Client: What does the starting design look like, and how does it sit? The target is tetratricopeptide repeat domain 32, from Boreoeutheria: MEGRQEQERQKTLALAQARFQKGEYIEAEALYSAYIRQCACAAAVGTSPRSKCSPKDLATAYNNRGQIKYFRVDFDDAMDDYTSAIQVQPNFEVPYYNRGLILYRLGYFDEALEDFKKVLDLNPGFHDATLSSKQTILDKEEKQRRNPKKKSLKNLT

The binder is an antibody Fv, numbered sequentially along each chain: VH: QVQLLESGGGLVQPGGSLRLSCAASGFTFDSLLMSWVRQAPGKGLEWVSGILLNVDTTYYADSVKGRFTISRDNSKNTLYLQMNSLRAEDTAVYYCARGSYESTSANPFAYWGQGTLVTVSS VL: QSVLTQPPSASGTPGQRVTISCSGSSSKLRIMRISWYQQLPGTAPKLLIYKNNKRPSGVPDRFSGSKSGTSASLAISGLQSEDEADYYCSARVNPDSPYVFGGGTKLTVL

Here is the predicted structure of the unmutated complex.
């Protein structure tokens, strides 16, 4: 029973990955959701010692489903999936990077920088996080320059 | 229909131990998160501990770290809270709670038990 | 720990609209998902609102949630005497904070 359930989950995940790589996102999303549900399912009358999912595999499923949602600009739902990947596997750097991109696009620069910093703490060679950090700092400084505070009016008095 | 039933509460002296149980039943495919939430008499709700059922990742409030252990019995669909080194401030009704959605980050507690009272008193 | 702040009490008369606020001190409030719970006397909490403004099946549409700037709100329109209860907001701060509950608001229906 338990070995068959694990094989079925691994088959579901492998199919999801294959569809995702082919750009078949509707099918890939359904398969990632099925994998996540298979990990959550207690319908077999309670949990067994062998029903645990790999934290890395579950985090991968959340992350990749989040990317599909990101591609269709479902940022709230994508952020939920990236955060779920982080909660399942906190030392997996990729969902931090992906969530940082959403935060950057929404203009939450300090929050984006926090996520990009975590990426680089976990994987210093993550080139895109270095570049995105630099761009976020530049855009934060540009936003501050375009919207100066009103302190100069008070200083004239 | 999801049903949660807590048991194992009672009176215990400071420094003592109790193990709480939450028997879960019903049909759900949409959440991995279960938690313990407590409420001291006349006070508000306080989250205590949580577990992601199928990966067994665990989380604790700072007030209970090192003293409480969340676990599950894989054969009985039962969640446990082992409480050691109990203190007077641990006196509360302890609720078992479960989410109803696929995402753990936005997964509120849609299902609650009725609670079990723990009293820590000399 | 980061605290969600609620007024300790609120009141209204039947038929009126009442709003209960929930605010946090953390800069991460902008990415927090706010939930609201109703607790009737002597009972377990019941989920009213999740993801800031979504209602579970079975919750009347006179309960609504919103989030703006640094605060969230629960609104109850068409107030009824059975709405007299304690109301709690809660959040899970992304990415890794534990769940946090507000201190609760006791709603009295006059």
């Amino acid at each position: 029973m338990e070995g068959r359930q694990e094989q079925e989950r691994q088959k579901t995940l492998a199919l999801a990955q294959a569809r995702f790589q082919k750009g078949e996102y509707i099918e890939a999303e359904a398969l990632y959701s099925a994998y996540i549900r298979q990990c959550a399912c207690a319908a077999a009358v309670g949990t067994s010692p062998r029903s645990k999912c790999s934290p890395k595999d579950l985090a991968t499923a959340y992350n990749n489903r989040g990317q599909i949602k990101y591609f269709r600009v479902d940022f709230d739902d994508a952020m939920d999936d990236y955060t779920s990947a982080i909660q399942v596997q906190p030392n997996f750097e990729v969902p931090y990077y992906n969530r940082g991109l959403i935060l950057y696009r929404l203009g939450y620069f300090d929050e984006a920088l926090e996520d990009f910093k975590k990426v680089l703490d976990l994987n210093p060679g993550f080139h895109d996080a270095t570049l995105s950090s630099k761009q976020t700092i530049l855009d934060k400084e540009e936003k501050q320059r375009r919207n100066p505070k009103k302190k100069s009016l008070k200083n004239l008095t | 229909q999801v049903q949660l039933l807590e048991s194992g509460g009672g009176l215990v002296q400071p420094g003592g131990s109790l193990r709480l149980s939450c028997a879960a039943s019903g049909f759900t495919f949409d959440s991995l998160l279960m938690s313990w939430v407590r409420q001291a008499p006349g006070k508000g709700l306080e989250w205590v501990s949580g577990i992601l059922l199928n990966v067994d990742t665990t989380y604790y409030a700072d007030s209970v770290k090192g003293r409480f252990t969340i676990s599950r019995d894989n054969s009985k669909n039962t969640l446990y809270l082992q409480m050691n080194s109990l203190r007077a401030e641990d006196t509360a009704v302890y609720y078992c709670a479960r989410g109803s959605y696929e995402s753990t980050s936005a997964n509120p507690f849609a299902y609650w038990g009725q609670g079990t009272l723990v009293t820590v008193s000399s | 720990q980061s605290v969600l702040t609620q007024p300790p009490s609120a009141s209204g008369t039947p038929g009126q609209r009442v709003t209960i606020s929930c605010s946090g001190s953390s800069s991460k409030l902008r990415i927090m998902r706010i939930s609201w719970y109703q607790q009737l006397p002597g009972t377990a909490p019941k989920l009213l609102i999740y993801k800031n403004n979504k209602r579970p099946s079975g919750v009347p549409d006179r309960f609504s949630g919103s989030k703006s700037g640094t605060s969230a709100s629960l609104a109850i329109s068409g107030l009824q005497s059975e709405d007299e209860a304690d109301y709690y907001c809660s959040a899970r701060v992304n990415p890794d904070s534990p769940y946090v509950f507000g201190g609760g608001t006791k709603l009295t229906v006059l």

Consultant: Every structure and change in binding here is computed, and none is confirmed by experiment. The Fv lies across the target's helices. Heavy CDR1 and CDR2 cover the region from target R37 to P55, while heavy CDR3 reaches target Y62, R65 and S84. The light chain sets basic side chains against acidic ones, including target D77, D80 and E111.

Client: What happens in the first round, with heavy T104->V and light R33->Y? The threonine hydrogen-bonds to target S84 and Q87. The arginine forms a salt bridge with target D80 and bonds to the backbone of D76.

Consultant: The variant is less likely to bind, by the model, and has no reliable pose. Valine lacks the hydroxyl and tyrosine the charge, so either could be responsible. The starting design remains the template, the best so far.

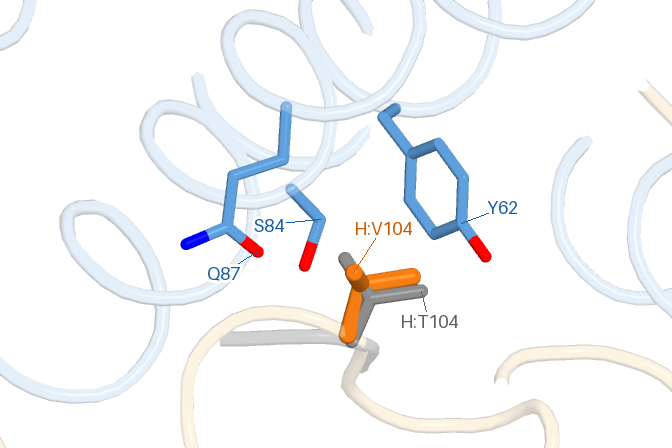
Heavy T104->V near target Y62, S84 and Q87, with the old side chain gray, the new one orange and target residues blue. These views use one predicted model apiece and draw its polar contacts as dashes; the description keeps to bonds found in a majority of the models.

Client: And heavy E102->L with light D96->Y? The glutamate pairs with target R65 and bonds through its backbone to Y62, while the aspartate has no lasting contact.

Consultant: Predicted affinity is lower, so both are dropped. The complex is too uncertain to read, though removing the partner of target R65 is a plausible cause.

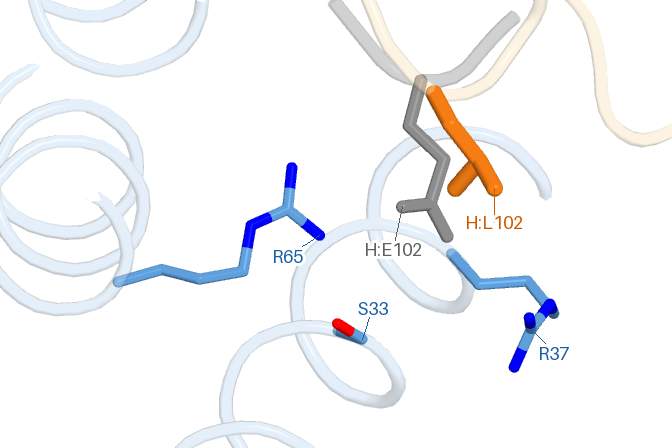
Heavy E102->L with target S33, R37 and R65.

Client: How about heavy D56->Y and T104->E? The aspartate pairs with target K52, and the threonine bonds to target S84 and Q87.

Consultant: This pair is predicted to diminish binding, again without a trustworthy placement. Tyrosine cannot keep the salt bridge, and glutamate may be too long for the threonine's site. The template stands.

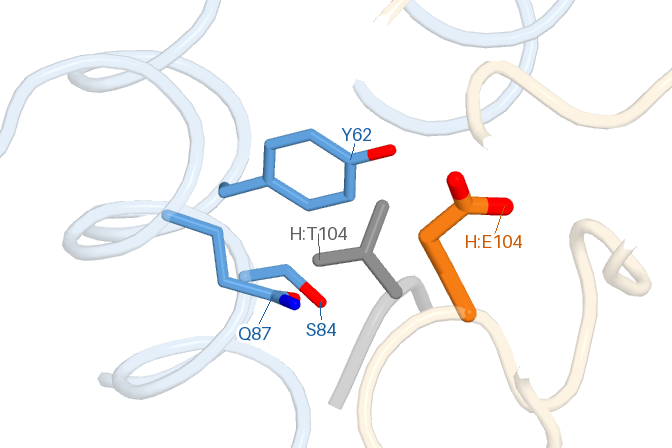
Heavy T104->E with target Y62, S84 and Q87.

Client: What of heavy L52->I and light I31->F? The leucine rests on target V88, and the isoleucine only grazes target L103.

Consultant: The modelled interface improves, making this the template. Light F31 lies against target M79, L103 and Y108, and heavy I52 meets target Q87. The ring probably fills a hydrophobic patch that isoleucine hardly reaches, although the two substitutions are not separated.

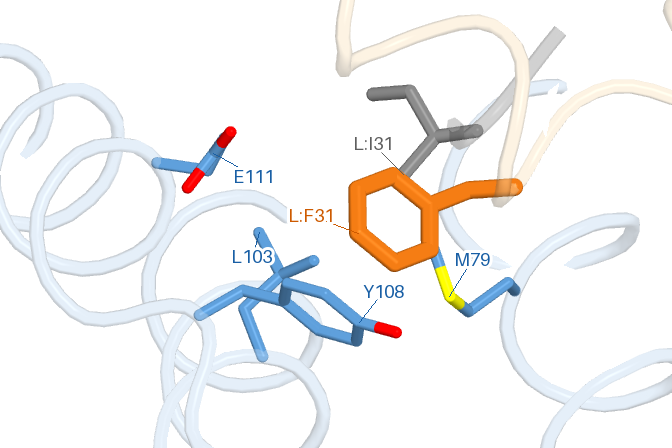
Light I31->F with target M79, L103, Y108 and E111.

Client: What follows from heavy S103->G with light N94->Y and D96->P? The serine bonds to target S84, and neither light residue holds a contact.

Consultant: The design is predicted to bind more tightly, and all three carry forward. Light Y94 lies on target R99 and L103 and bonds to D115, while the glycine and proline make only glancing contact. The added surface may help, as may altered loop shape, since glycine loosens a backbone and proline stiffens it.

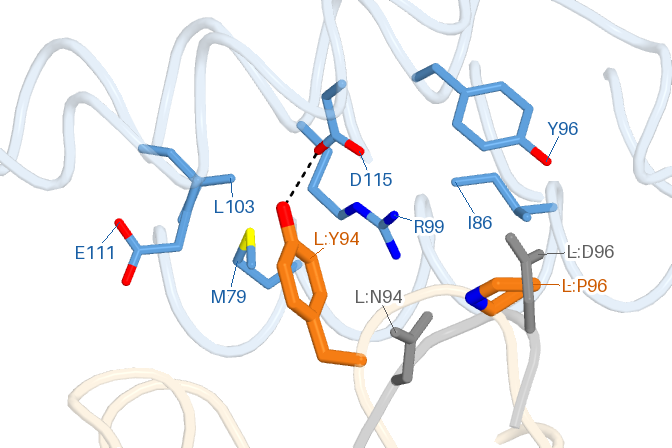
Light N94->Y and D96->P with target residues including I86, R99, L103 and D115.

Client: Suppose heavy L32->R and Y101->R go in. The leucine touches target A40 and L58, and the tyrosine leans on target R37 and bonds to the backbone of S33.

Consultant: That version is predicted to bind more weakly and is set aside. Heavy R32 bonds to target Y62, but heavy R101 finds no steady partner. Nonpolar packing is lost, and positive charge near target R37 may also be unwelcome.

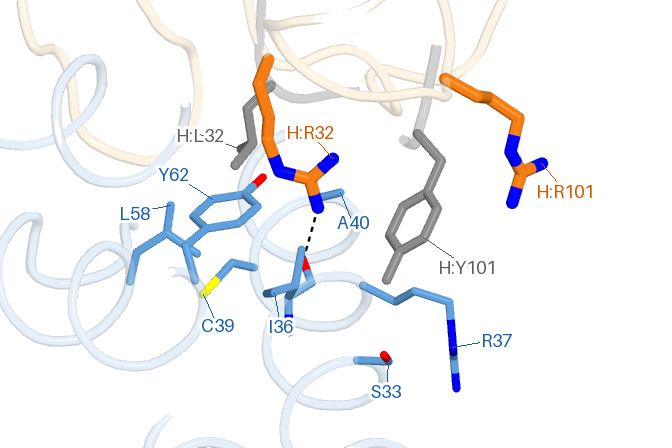
Heavy L32->R and Y101->R with target residues including S33, R37, A40, L58 and Y62.

Client: And heavy L32->D with light F31->S? The leucine sits on target A40 and L58, and the phenylalanine now covers target M79, L103, L106 and Y108.

Consultant: Predicted affinity is far lower, so the template is kept. The aspartate makes no stable contact, and the serine just brushes target M79 and L103. Small polar residues probably leave both hydrophobic patches uncovered.

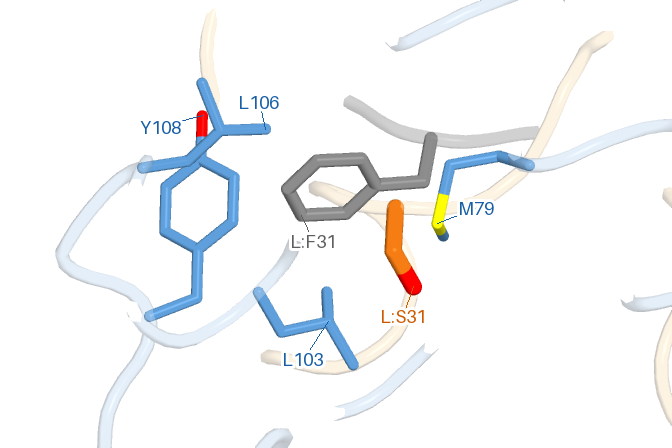
Light F31->S with target M79, L103, L106 and Y108.

Client: What about heavy N54->A and S105->L? The asparagine bonds to the backbone of target C39 and C53 and touches A43 and K52. The serine by now only skims target D80 and S84.

Consultant: Together they are predicted to boost binding, and both join the template. Heavy A54 nestles against target C39 and forms a main-chain hydrogen bond with C53. Heavy L105 reaches target Y62 and S84. A closer backbone fit and a filled gap could each contribute.

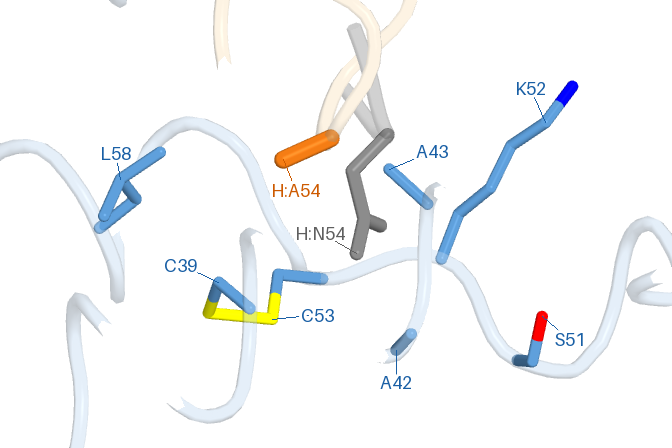
Heavy N54->A with target residues including C39, A43, K52 and C53.

Client: How do heavy D30->V and T57->Y fare? The aspartate hardly meets target A40, and the threonine bonds to the backbone of target V88.

Consultant: Predicted affinity is about the same, and neither is kept. The valine contacts target A40 and C41, and the tyrosine target P90. However, the bond to target V88 goes and heavy F29 loses target C41, so gains and losses may cancel.

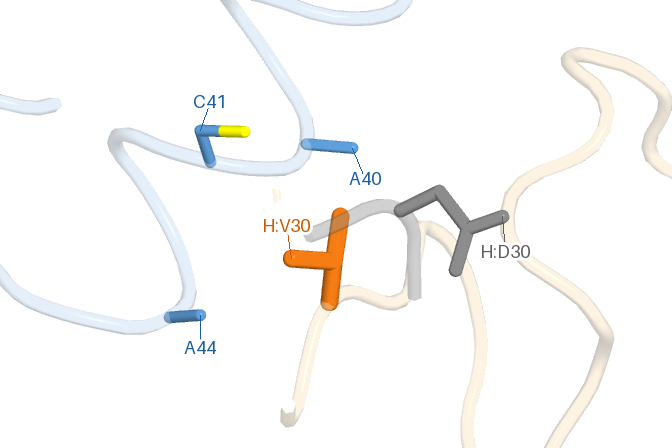
Heavy D30->V with target A40, C41 and A44.

Client: And heavy F29->L with D56->N? The phenylalanine rests on target C41 and shares a backbone bond with it, while the aspartate pairs with target K52.

Consultant: The modelled interface is about as good, so the template stays. The leucine shifts to target A44, and the asparagine scarcely reaches target K52. That salt bridge seems dispensable here, though new contacts between light Y94 and target D115 may compensate.

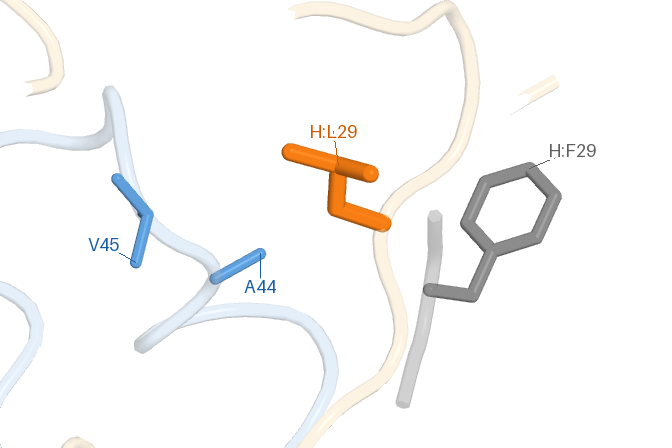
Heavy F29->L with target A44 and V45, the old binder laid onto the new pose.

Client: What comes of heavy T28->L and D30->M with light R92->S? The heavy residues graze target A44 and A40, respectively. The arginine touches target T83 and bonds to S84, Q87 and the backbone of D80.

Consultant: By the model, it is about as likely to bind, and the template holds. The leucine engages nothing consistently, and the serine gives up the arginine's network. The methionine spreads over target R37, A40 and C41, perhaps offsetting that loss.

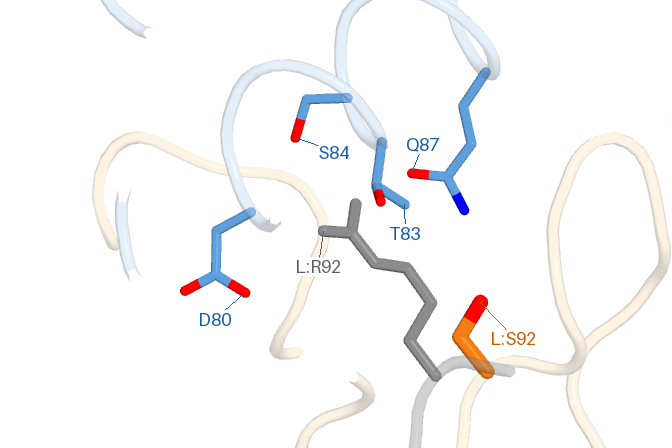
Light R92->S with target D80, T83, S84 and Q87.

Client: What about heavy I52->D and L105->F? The isoleucine lies on target Q87 and V88, and the leucine on target Y62 and S84.

Consultant: The modelled interface deteriorates sharply, and both are discarded. The aspartate keeps only a faint contact with target V88. The phenylalanine meets target S84, Q87 and V88 instead of packing on Y62. A charge beside valine may be costly, and the ring may crowd its site.

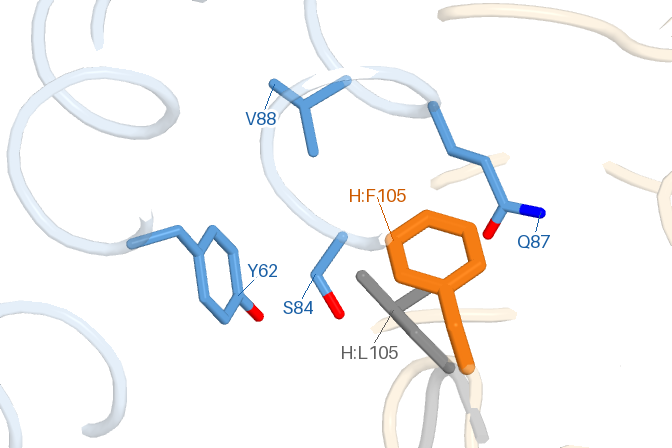
Heavy L105->F with target Y62, S84, Q87 and V88.

Client: And light F31->Y with Y94->K? The phenylalanine covers target M79, L103, L106 and Y108, while the tyrosine now just brushes target T83 and R99.

Consultant: Predicted binding is essentially unchanged, as is the template. Light Y31 keeps target L103 and Y108 and adds E111, suggesting either ring serves. Light K94 pairs with target E114 and D115, but the like charge of nearby R99 may cancel the benefit.

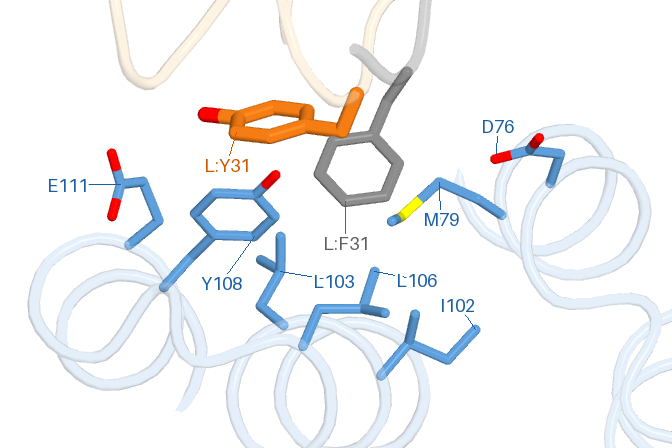
Light F31->Y with target residues including M79, L103, L106, Y108 and E111.

Client: How about light S27->K and R30->M? The serine touches target Y108 and bonds to E111, and the arginine pairs with target D76.

Consultant: Predicted affinity holds level, so neither is adopted. The lysine lies against target E111 without a salt bridge, and the methionine against target Y108. Packing appears to stand in for the lost polar contacts.

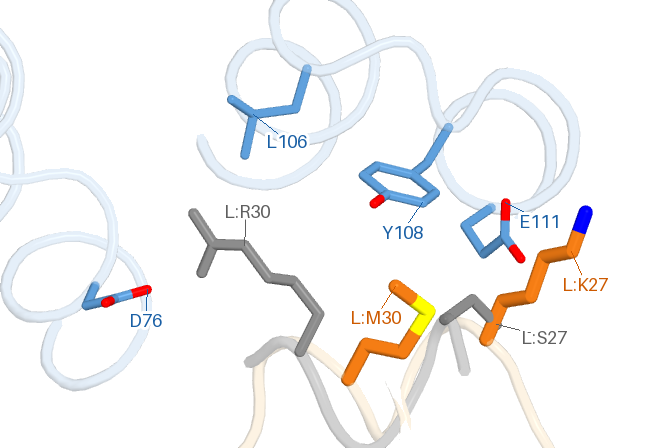
Light S27->K and R30->M with target D76, L106, Y108 and E111.

Client: And heavy L53->F with light P98->S? They only skim target A43 and Q87, respectively.

Consultant: The model sees no real difference, and the template remains. The phenylalanine still only grazes target A43, and the serine has no regular contact. Both positions seem peripheral.

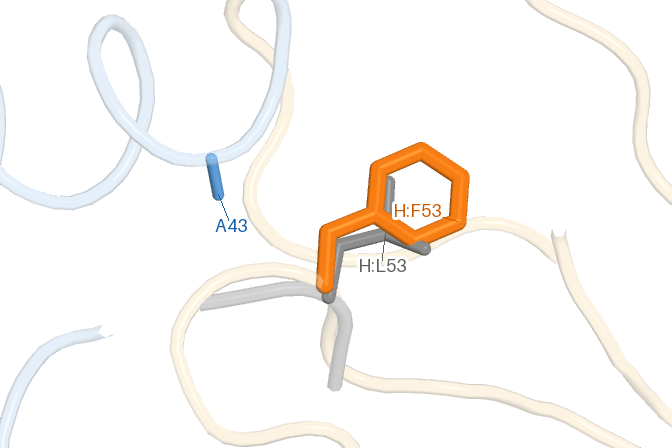
Heavy L53->F with target A43.

Client: What do heavy V55->R and D56->K do? The valine sits among target C53, P55, L58 and V88, and the aspartate pairs with target K52.

Consultant: The variant is much less likely to bind, by the model, and is not kept. No dependable pose emerges. Arginine probably fits the nonpolar pocket poorly, and lysine may repel target K52.

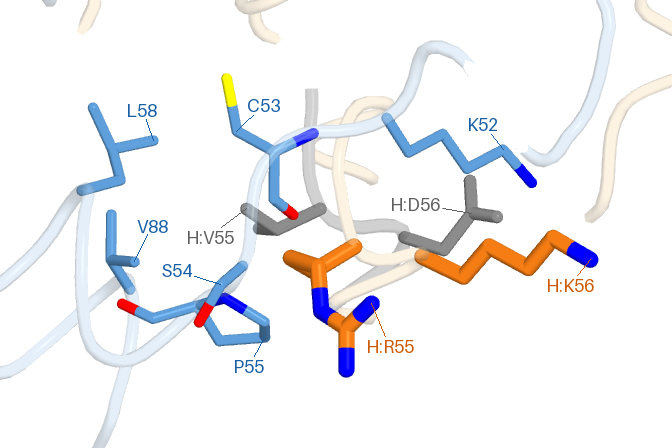
Heavy V55->R and D56->K with target residues including K52, C53, P55, L58 and V88, the variant laid onto the earlier design's pose.

Client: Which design comes out best overall?

Consultant: The template from round eight, which is predicted to bind far more tightly than the start and has a confidently modelled interface. It carries heavy L52->I, N54->A, S103->G and S105->L, with light I31->F, N94->Y and D96->P. Its sequence is: VH: QVQLLESGGGLVQPGGSLRLSCAASGFTFDSLLMSWVRQAPGKGLEWVSGIILAVDTTYYADSVKGRFTISRDNSKNTLYLQMNSLRAEDTAVYYCARGSYEGTLANPFAYWGQGTLVTVSS VL: QSVLTQPPSASGTPGQRVTISCSGSSSKLRFMRISWYQQLPGTAPKLLIYKNNKRPSGVPDRFSGSKSGTSASLAISGLQSEDEADYYCSARVYPPSPYVFGGGTKLTVL

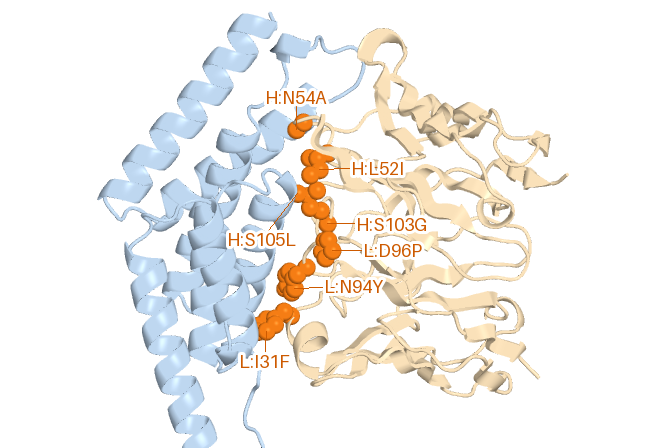
The whole final complex, with the target pale blue, the binder pale orange and side chains that differ from the start as orange spheres.

Client: So what does this target want from a binder?

Consultant: The substitutions come in groups, so each preference is an inference. The predictions favor an aromatic ring at light 31, over target L103 and Y108. They also favor aliphatic side chains on the heavy chain: L32 on target A40, I52 and V55 around target V88, a small A54 by target C39, and L105 against target Y62.

Among polar residues, they favor keeping light R33 against target D77 and D80, and more tentatively heavy E102 and T104. Heavy 28, 29, 30, 53 and 57 and light 27, 30, 92, 94 and 98 appear more tolerant. The things to avoid are charge at heavy 32, 52 or 55, a small polar residue at light 31, and possibly a positive charge facing target K52 or a ring at heavy 105.